The target is a dehydrogenase from Bacillaceae.

Target sequence: MLTSQTPIHTQLQPLFRSRKNLYQLLQLLFSEQLLGDPLIGLKRNEEIQVLLAEMNEGGRILHRFFERLSVEQISKEREEYRFLFVGPGPLAAPPWESFYRSREQLLFETCTYKVRKQYHQFGLQFVKENNEPDDHLLIELEFMTNLCDQLLQEKEVGGISILIESQIYFLKNHLTKWIPLFCMRLIEHTNSQLYLGSALLLEEFILFDLQSLIEVKEALINV

Starting minibinder sequence: MSKKEDAKRLMKKYDFKNKEEAKKFVEDLAEIYGEDAYKFLSKLLDFMTPKAFVEFVKRFFGL

Backbone model:
Amino acid sequence: MLTSQTPIHTQLQPLFRSRKNLYQLLQLLFSEQLLGDPLIGLKRNEEIQVLLAEMNEGGRILHRFFERLSVEQISKEREEYRFLFVGPGPLAAPPWESFYRSREQLLFETCTYKVRKQYHQFGLQFVKENNEPDDHLLIELEFMTNLCDQLLQEKEVGGISILIESQIYFLKNHLTKWIPLFCMRLIEHTNSQLYLGSALLLEEFILFDLQSLIEVKEALINV
Amino acid sequence: MSKKEDAKRLMKKYDFKNKEEAKKFVEDLAEIYGEDAYKFLSKLLDFMTPKAFVEFVKRFFGL
Repeated sequence: MLTSQTPIHTQLQPLFRSRKNLYQLLQLLFSEQLLGDPLIGLKRNEEIQVLLAEMNEGGRILHRFFERLSVEQISKEREEYRFLFVGPGPLAAPPWESFYRSREQLLFETCTYKVRKQYHQFGLQFVKENNEPDDHLLIELEFMTNLCDQLLQEKEVGGISILIESQIYFLKNHLTKWIPLFCMRLIEHTNSQLYLGSALLLEEFILFDLQSLIEVKEALINV
Repeated sequence: MSKKEDAKRLMKKYDFKNKEEAKKFVEDLAEIYGEDAYKFLSKLLDFMTPKAFVEFVKRFFGL
């Protein structure tokens, strides 16, 4: 139980730091920039490899992928990335929210507008180096990473509560609404253990993160 | 005996160098704090190293 003797931000730091690290790992796993020297860097990072091996099914698949990875296979992963997320042609797993919620967009505010509105509430506007829409997977994950950073800096219970509520809202109304469908398409179509493992990790983490933050919110009410 | 003292005794029983011992600790802790604690901590182990998990549990439960 949280105690009044220790500052609340200190009691929750290991959880918030672990959440940030997972969001950053997921951003990296789905980035195009991974598919070069950084992929070999992850293979050689002993701390990350131990984490993956002990995590869940997605983590174990990723661990085995890195164990078997050679430099020659990187070009195959770039080809798979294009097939899944870029083109040419119909994408196997388009990496943005509005694709999976297109009927709702016709009746209500667009997903792009809704996520941009939340980013602006925290003073955030994301750099779009590849002209990605604001509801792209990597941008929604970057928003969560930024809010995790703000949580790590926040010392006041009221500020922590606002940040927790905002993350619950974003997970509930955005990430959990489309990530399971995105991961389903990815699992169904990918030929790569990198993206199979990443999809399983992403889906399970996003769903758990919502529940985890609800538990933290309830603990904060009783302090 | 308080729930906190029982939890401190459990902390000393386990070495937390691997996730198997951490999982057994969570099962035993559930008898003290109930099913909701078990569900939360059980899933949290999927996403934290054993070192980070122990640090969180100590701070969260005041152990």

All structures and binding effects here are predictions from modelled interfaces, not measurements.

The first step changes the binder with Lys19→Tyr, Met48→Arg and Phe56→Met. Lys19 hydrogen-bonds to the backbone of target Glu54, Met48 lies in a loop against target Pro14 and Ser18, and Phe56 rests on target Pro14 and Leu15. Scoring these changes suggests poorer predicted binding than the start, which stays our baseline. The variant has no reliable placement, and we cannot separate the three effects.

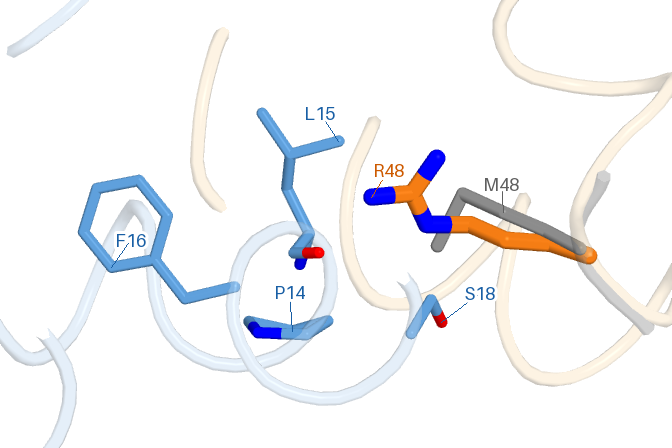
Met48→Arg, overlaid on the earlier pose near target Pro14 and Ser18, with the old side chain gray, the new one orange and target residues blue. These views use one predicted model apiece and draw its polar contacts as dashes; a bond that most other predictions lack is treated as absent in the text.

Next come Phe56→Asn and Phe60→Tyr, both in helix 4. Phe56 covers target Pro14 and Leu15, while Phe60 meets target Leu2, Leu12 and Ala219. With these in place, the target is predicted to be engaged less well than by the baseline. No dependable pose emerges. A small polar amide is plausibly a poor cover for proline and leucine, though either change could contribute.

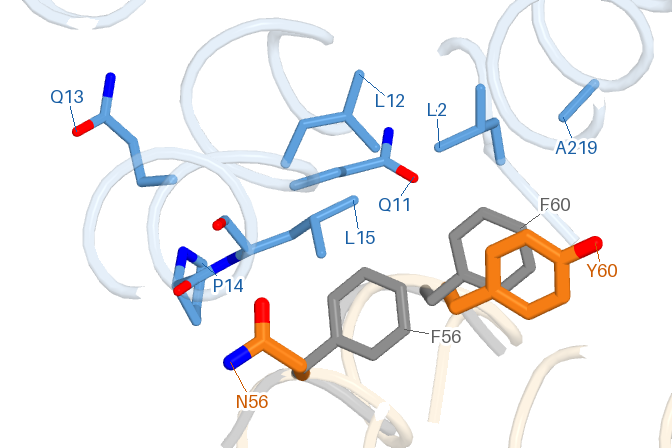
Phe60→Tyr and Phe56→Asn, overlaid on the earlier pose near target Leu2, Leu12, Pro14 and Leu15.

Now take Lys19→His, Phe40→His, Phe56→Val and Phe60→Leu. Besides the sites just seen, this alters helix 3, where Phe40 lies against target Phe208, Ser212 and Glu215. My read is a probable loss in predicted affinity. The binding mode becomes uncertain, perhaps because three phenyl rings give way to smaller or more polar groups.

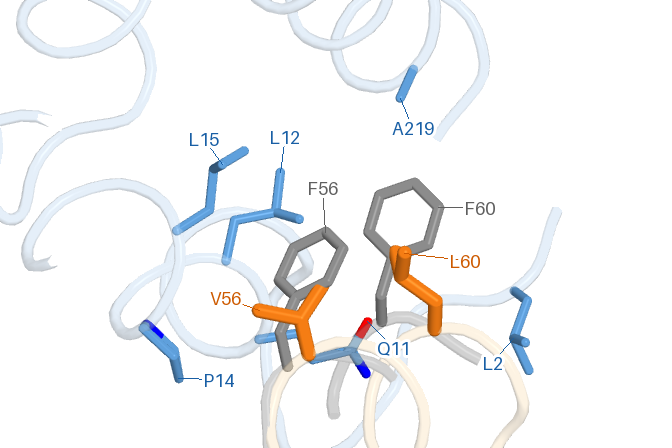
Phe60→Leu and Phe56→Val near target Leu2, Leu12, Pro14 and Leu15.

Staying with helix 3, we try Tyr38→Phe and Asp46→Glu. Tyr38 has no steady target contact, and Asp46 sits near the like charge of target Glu204. Scoring the pair suggests weaker predicted binding. The model cannot place this variant with confidence, and the old contacts do not explain why.

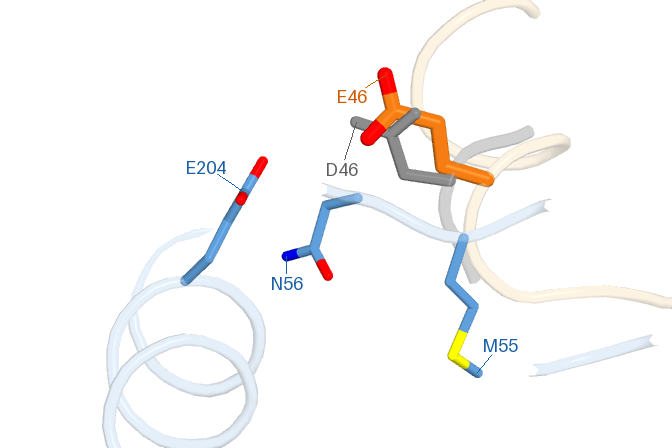
Asp46→Glu near target Met55, Asn56 and Glu204.

The next step combines Lys4→Gln, Ala7→Gly, Asp46→Glu and Ala52→Ser. Lys4 and Ala7, in helix 1, make no lasting target contact; Asp46 neighbours target Glu204, and Ala52 grazes target Pro14 and Ser18. With these in place, the target is predicted to be engaged better, and all four enter the baseline. The contacts at these positions stay essentially the same, including the like-charge pairing, so they leave the gain unexplained. Notice that Asp46→Glu has now appeared in both a loss and a gain: a group's result is no verdict on each member.

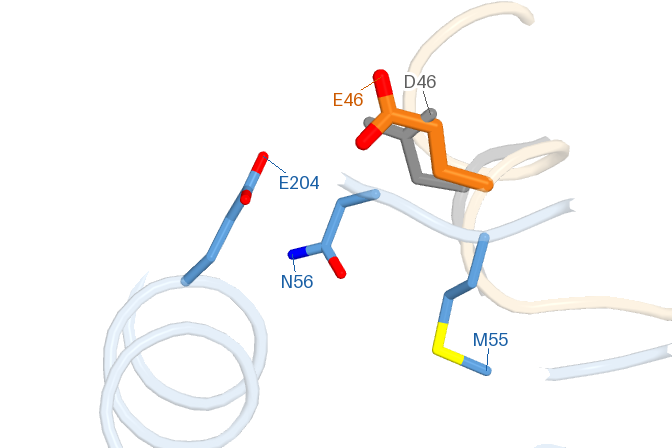
Asp46→Glu beside target Glu204, with Met55 and Asn56 also drawn.

Consider Met48→Ser with Phe56→Met. The old residues share target Pro14, with Met48 also reaching target Ser18 and Phe56 reaching target Leu15. Here I expect a large loss in affinity. No trustworthy pose is found. Shortening one side chain and removing the other's ring probably leaves this patch poorly covered.

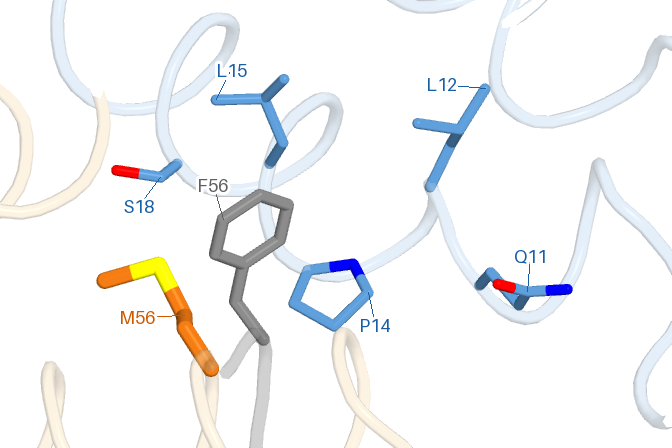
Phe56→Met near target Pro14, Leu15 and Ser18.

We turn to helix 2 with Lys19→Gln and Tyr33→Glu. Lys19 touches target Glu54 and bonds to its backbone, while Tyr33 has no consistent partner on the target. Scoring these suggests poorer predicted binding. The placement is unresolved. Losing a positive charge beside a glutamate may matter, but so may the effect of replacing Tyr33 on the binder's own fold.

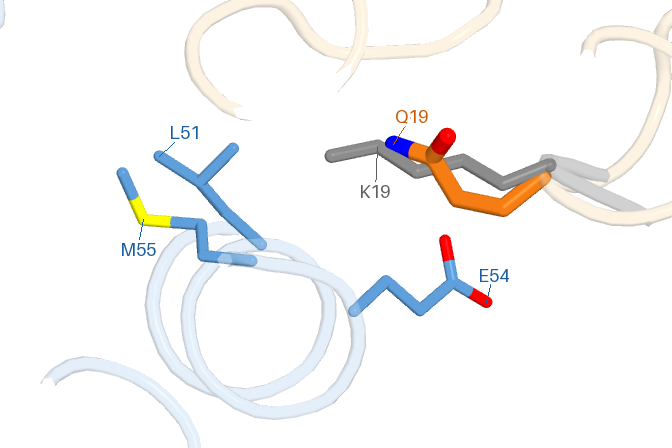
Lys19→Gln near target Leu51, Glu54 and Met55.

Next are Phe47→His and Phe60→Ile. Phe47, in helix 3, nestles among target Met55, Leu201, Glu204, Phe205 and Phe208. Phe60 contacts target Met1, Leu2, Leu12 and Ala219, with a backbone hydrogen bond to Met1. With both changes, the target is predicted to be engaged far worse than by the baseline. No convincing complex results. Histidine is probably too polar for its largely oily surroundings, and isoleucine lacks the reach of a ring.

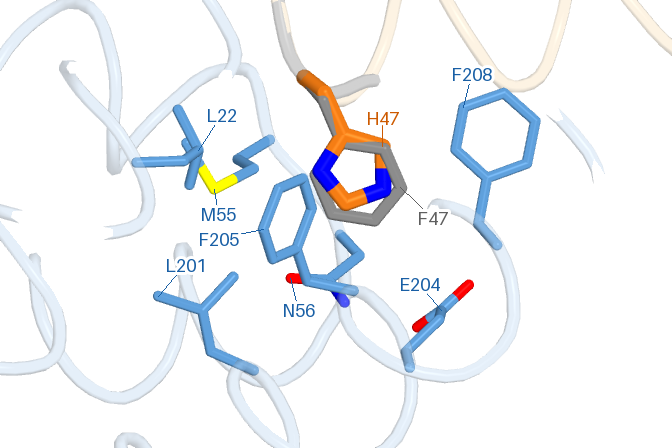
Phe47→His, overlaid on the earlier pose among target Met55, Leu201, Glu204, Phe205 and Phe208.

Now we make Lys43→Trp and Leu44→Met. Both old residues lean on target Phe208, and Lys43 forms a salt bridge with target Glu204. My read is that predicted affinity probably falls sharply. The model settles on no clear pose. Tryptophan cannot make the salt bridge and may crowd the site, although methionine could share the blame.

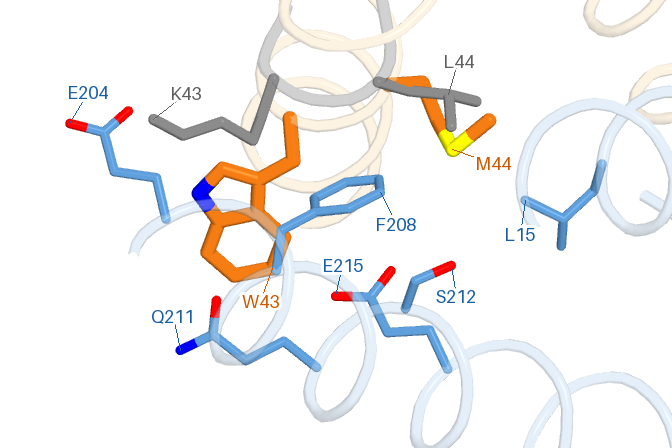
Lys43→Trp and Leu44→Met near target Glu204 and Phe208.

The following step is Phe40→Trp alone, at the ring lying against target Phe208, Ser212 and Glu215. Scoring it suggests better predicted binding, and Trp40 joins the baseline. It keeps those contacts and adds a hydrogen bond to target Ser212. Here we can credit the change itself. The likely reason is that indole offers both a broad packing face and an NH donor, suiting a site where an aromatic residue adjoins a hydroxyl.

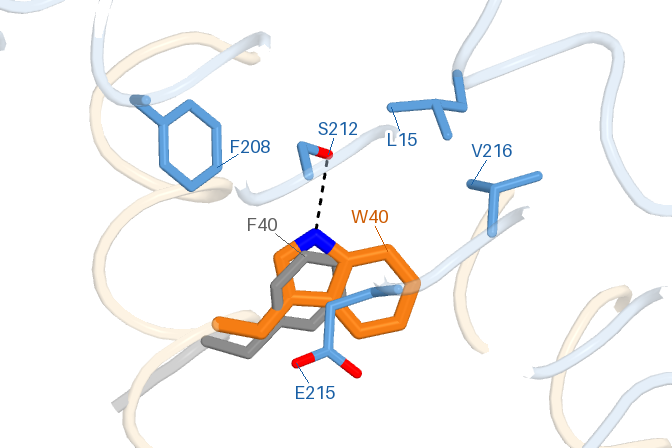
Phe40→Trp near target Phe208, Ser212 and Glu215.

Take Phe47→Asn with Phe61→Leu. Phe47 occupies the site around target Leu201, Phe205 and Phe208, and Phe61 touches target Met1. With these in place, the target is predicted to be engaged much less well. The pose is again uncertain. Both polar replacements at position 47 accompany large losses, which suggests a need for hydrophobic bulk, though neither is tested alone.

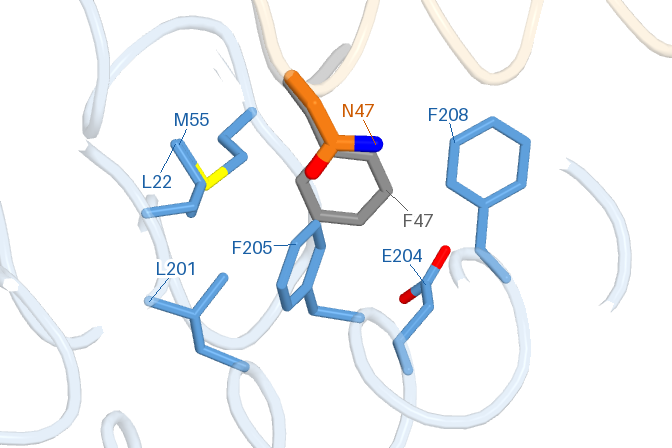
Phe47→Asn, overlaid on the earlier pose near target Leu201, Phe205 and Phe208.

We then combine Lys19→Glu, Trp40→Lys, Met48→Leu and Arg59→Lys. Lys19 meets target Glu54, Trp40 covers target Phe208 and bonds to Ser212, and Met48 touches target Ser18. Arg59 bonds to the backbone of target Thr10 and lies along Gln11 and Pro14. I expect a steep drop in affinity. No credible placement survives. Losing the indole and setting an acid beside target Glu54 are both plausible causes.

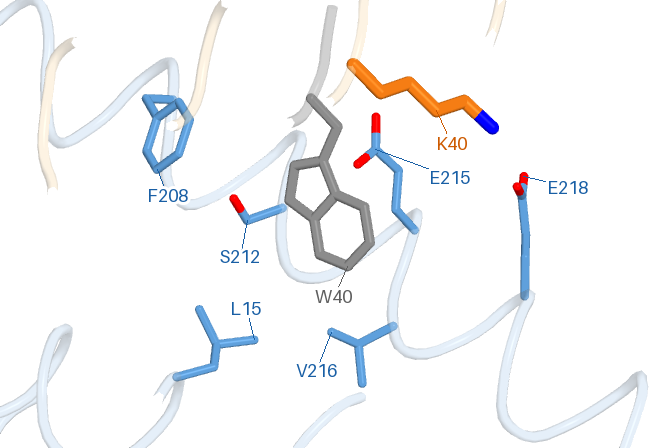
Trp40→Lys near target Phe208, Ser212 and Glu215.

Next come Arg9→Glu and Phe60→Tyr. Arg9, in helix 1, has no steady target contact. Phe60 sits against target Met1, Leu2, Leu12 and Ala219, bonding backbone to backbone with Leu2. Scoring the pair suggests stronger predicted binding, so both are carried forward. Glu9 also lacks a regular partner, while Tyr60 keeps the ring's packing and makes its backbone bond with target Met1. These contacts do not clearly explain the gain. Since tyrosine is tolerated here, Phe56→Asn becomes the likelier cause of the second step's loss.

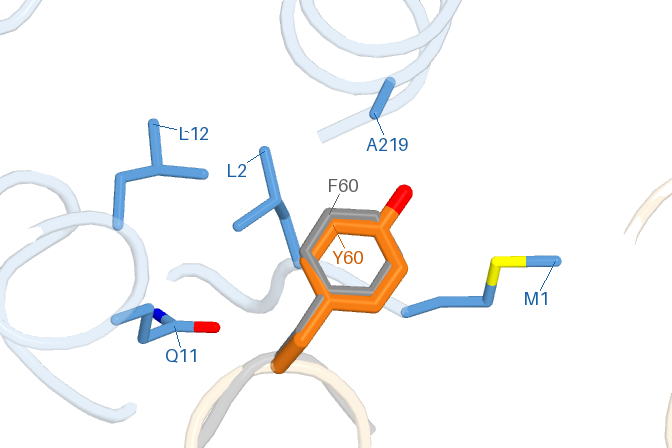
Phe60→Tyr near target Met1, Leu2, Leu12 and Ala219.

In helix 4 we try Pro50→Leu, Ser52→Leu and Lys58→Arg. Pro50 only brushes target Glu54, Ser52 skims target Pro14 and Ser18, and Lys58 has no stable target contact. With these in place, the target is predicted to be engaged better, and all three enter the baseline. Leu52 now rests on target Pro14, Arg17 and Ser18, whereas Leu50 and Arg58 make no sustained contact. Elsewhere, Tyr60 gains a backbone bond with target Leu2, Lys19 loses its bond to target Glu54, and Leu44 loses contact with target Leu15. Leucine filling spare room at position 52 is a reasonable explanation, but it is not isolated.

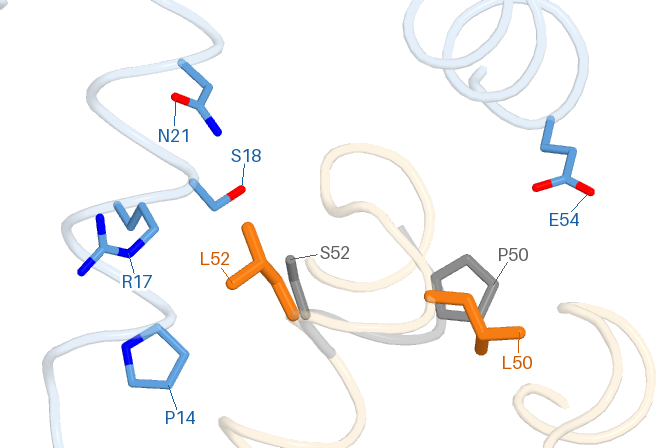
Ser52→Leu and Pro50→Leu near target Pro14, Arg17, Ser18 and Glu54.

Now consider Trp40→Lys with Tyr60→Asn. Trp40 spans target Phe208, Ser212, Glu215 and Val216, while Tyr60 covers target Met1, Leu2, Leu12 and Ala219. My read is a probable large loss in predicted affinity. Lys40 retains only target Glu215, and Asn60 shifts to target Gln11, bonding to its backbone. Met48 picks up target Pro14. These additions apparently cannot replace the packing and hydrogen bonds lost at the two aromatic positions.

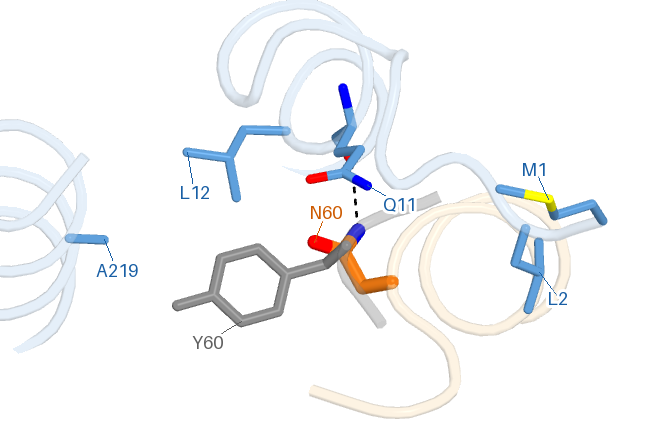
Tyr60→Asn near target Met1, Leu2, Gln11, Leu12 and Ala219.

We also try Leu52→Tyr and Phe61→Glu. Leu52 lies on target Pro14, Arg17 and Ser18, and Phe61 has only glancing contact with target Met1. Scoring these suggests poorer predicted binding. Tyr52 keeps target Pro14 and Arg17 but loses Ser18, and Glu61 hydrogen-bonds to target Gln11. Met48 gains target Pro14, but Arg59 loses its packing on target Gln11, and Tyr60 loses both its bond and its packing with target Met1. The new polar contacts seem to come at the expense of established ones.

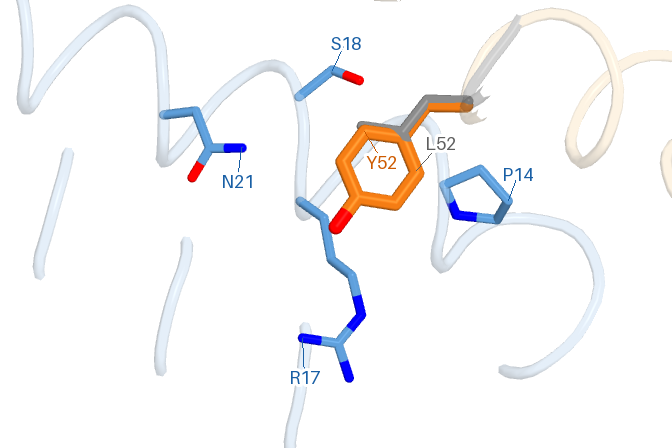
Leu52→Tyr near target Pro14, Arg17, Ser18 and Asn21.

The best design is therefore the baseline reached with Pro50→Leu, Ser52→Leu and Lys58→Arg. It also carries Lys4→Gln, Ala7→Gly, Arg9→Glu, Phe40→Trp, Asp46→Glu and Phe60→Tyr. Its interface is modelled with confidence, and it is predicted to bind far better than the start.

Final sequence: MSKQEDGKELMKKYDFKNKEEAKKFVEDLAEIYGEDAYKWLSKLLEFMTLKLFVEFVRRYFGL

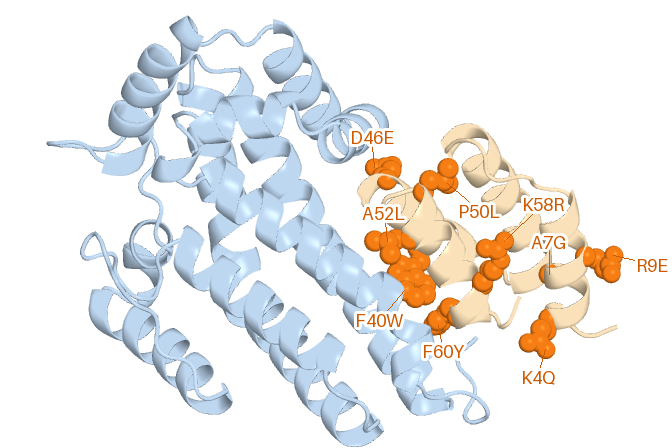
The final complex, with the target pale blue, the binder pale orange and side chains that differ from the start as orange spheres.

For this target, the predictions favor broad hydrophobic packing from helices 3 and 4, supported by a few polar contacts. In helix 3, they favor tryptophan at 40 against target Phe208 and Ser212, the only preference tested alone. They also favor keeping Phe47 among target Leu201, Phe205 and Phe208, Leu44 on target Phe208, and Lys43 paired with target Glu204.

In helix 4, they favor leucine at 52 and phenylalanine at 56 around target Pro14, arginine at 59 by target Thr10, and an aromatic ring at 60 against target Met1, Leu2, Leu12 and Ala219. Outside these helices, Lys19 by target Glu54 and Met48 by target Ser18 appear worth keeping. On evidence from grouped changes, the predictions argue against shrinking the aromatic side chains at 40, 47, 56 and 60, giving up the salt bridge, or trading established packing for new hydrogen bonds.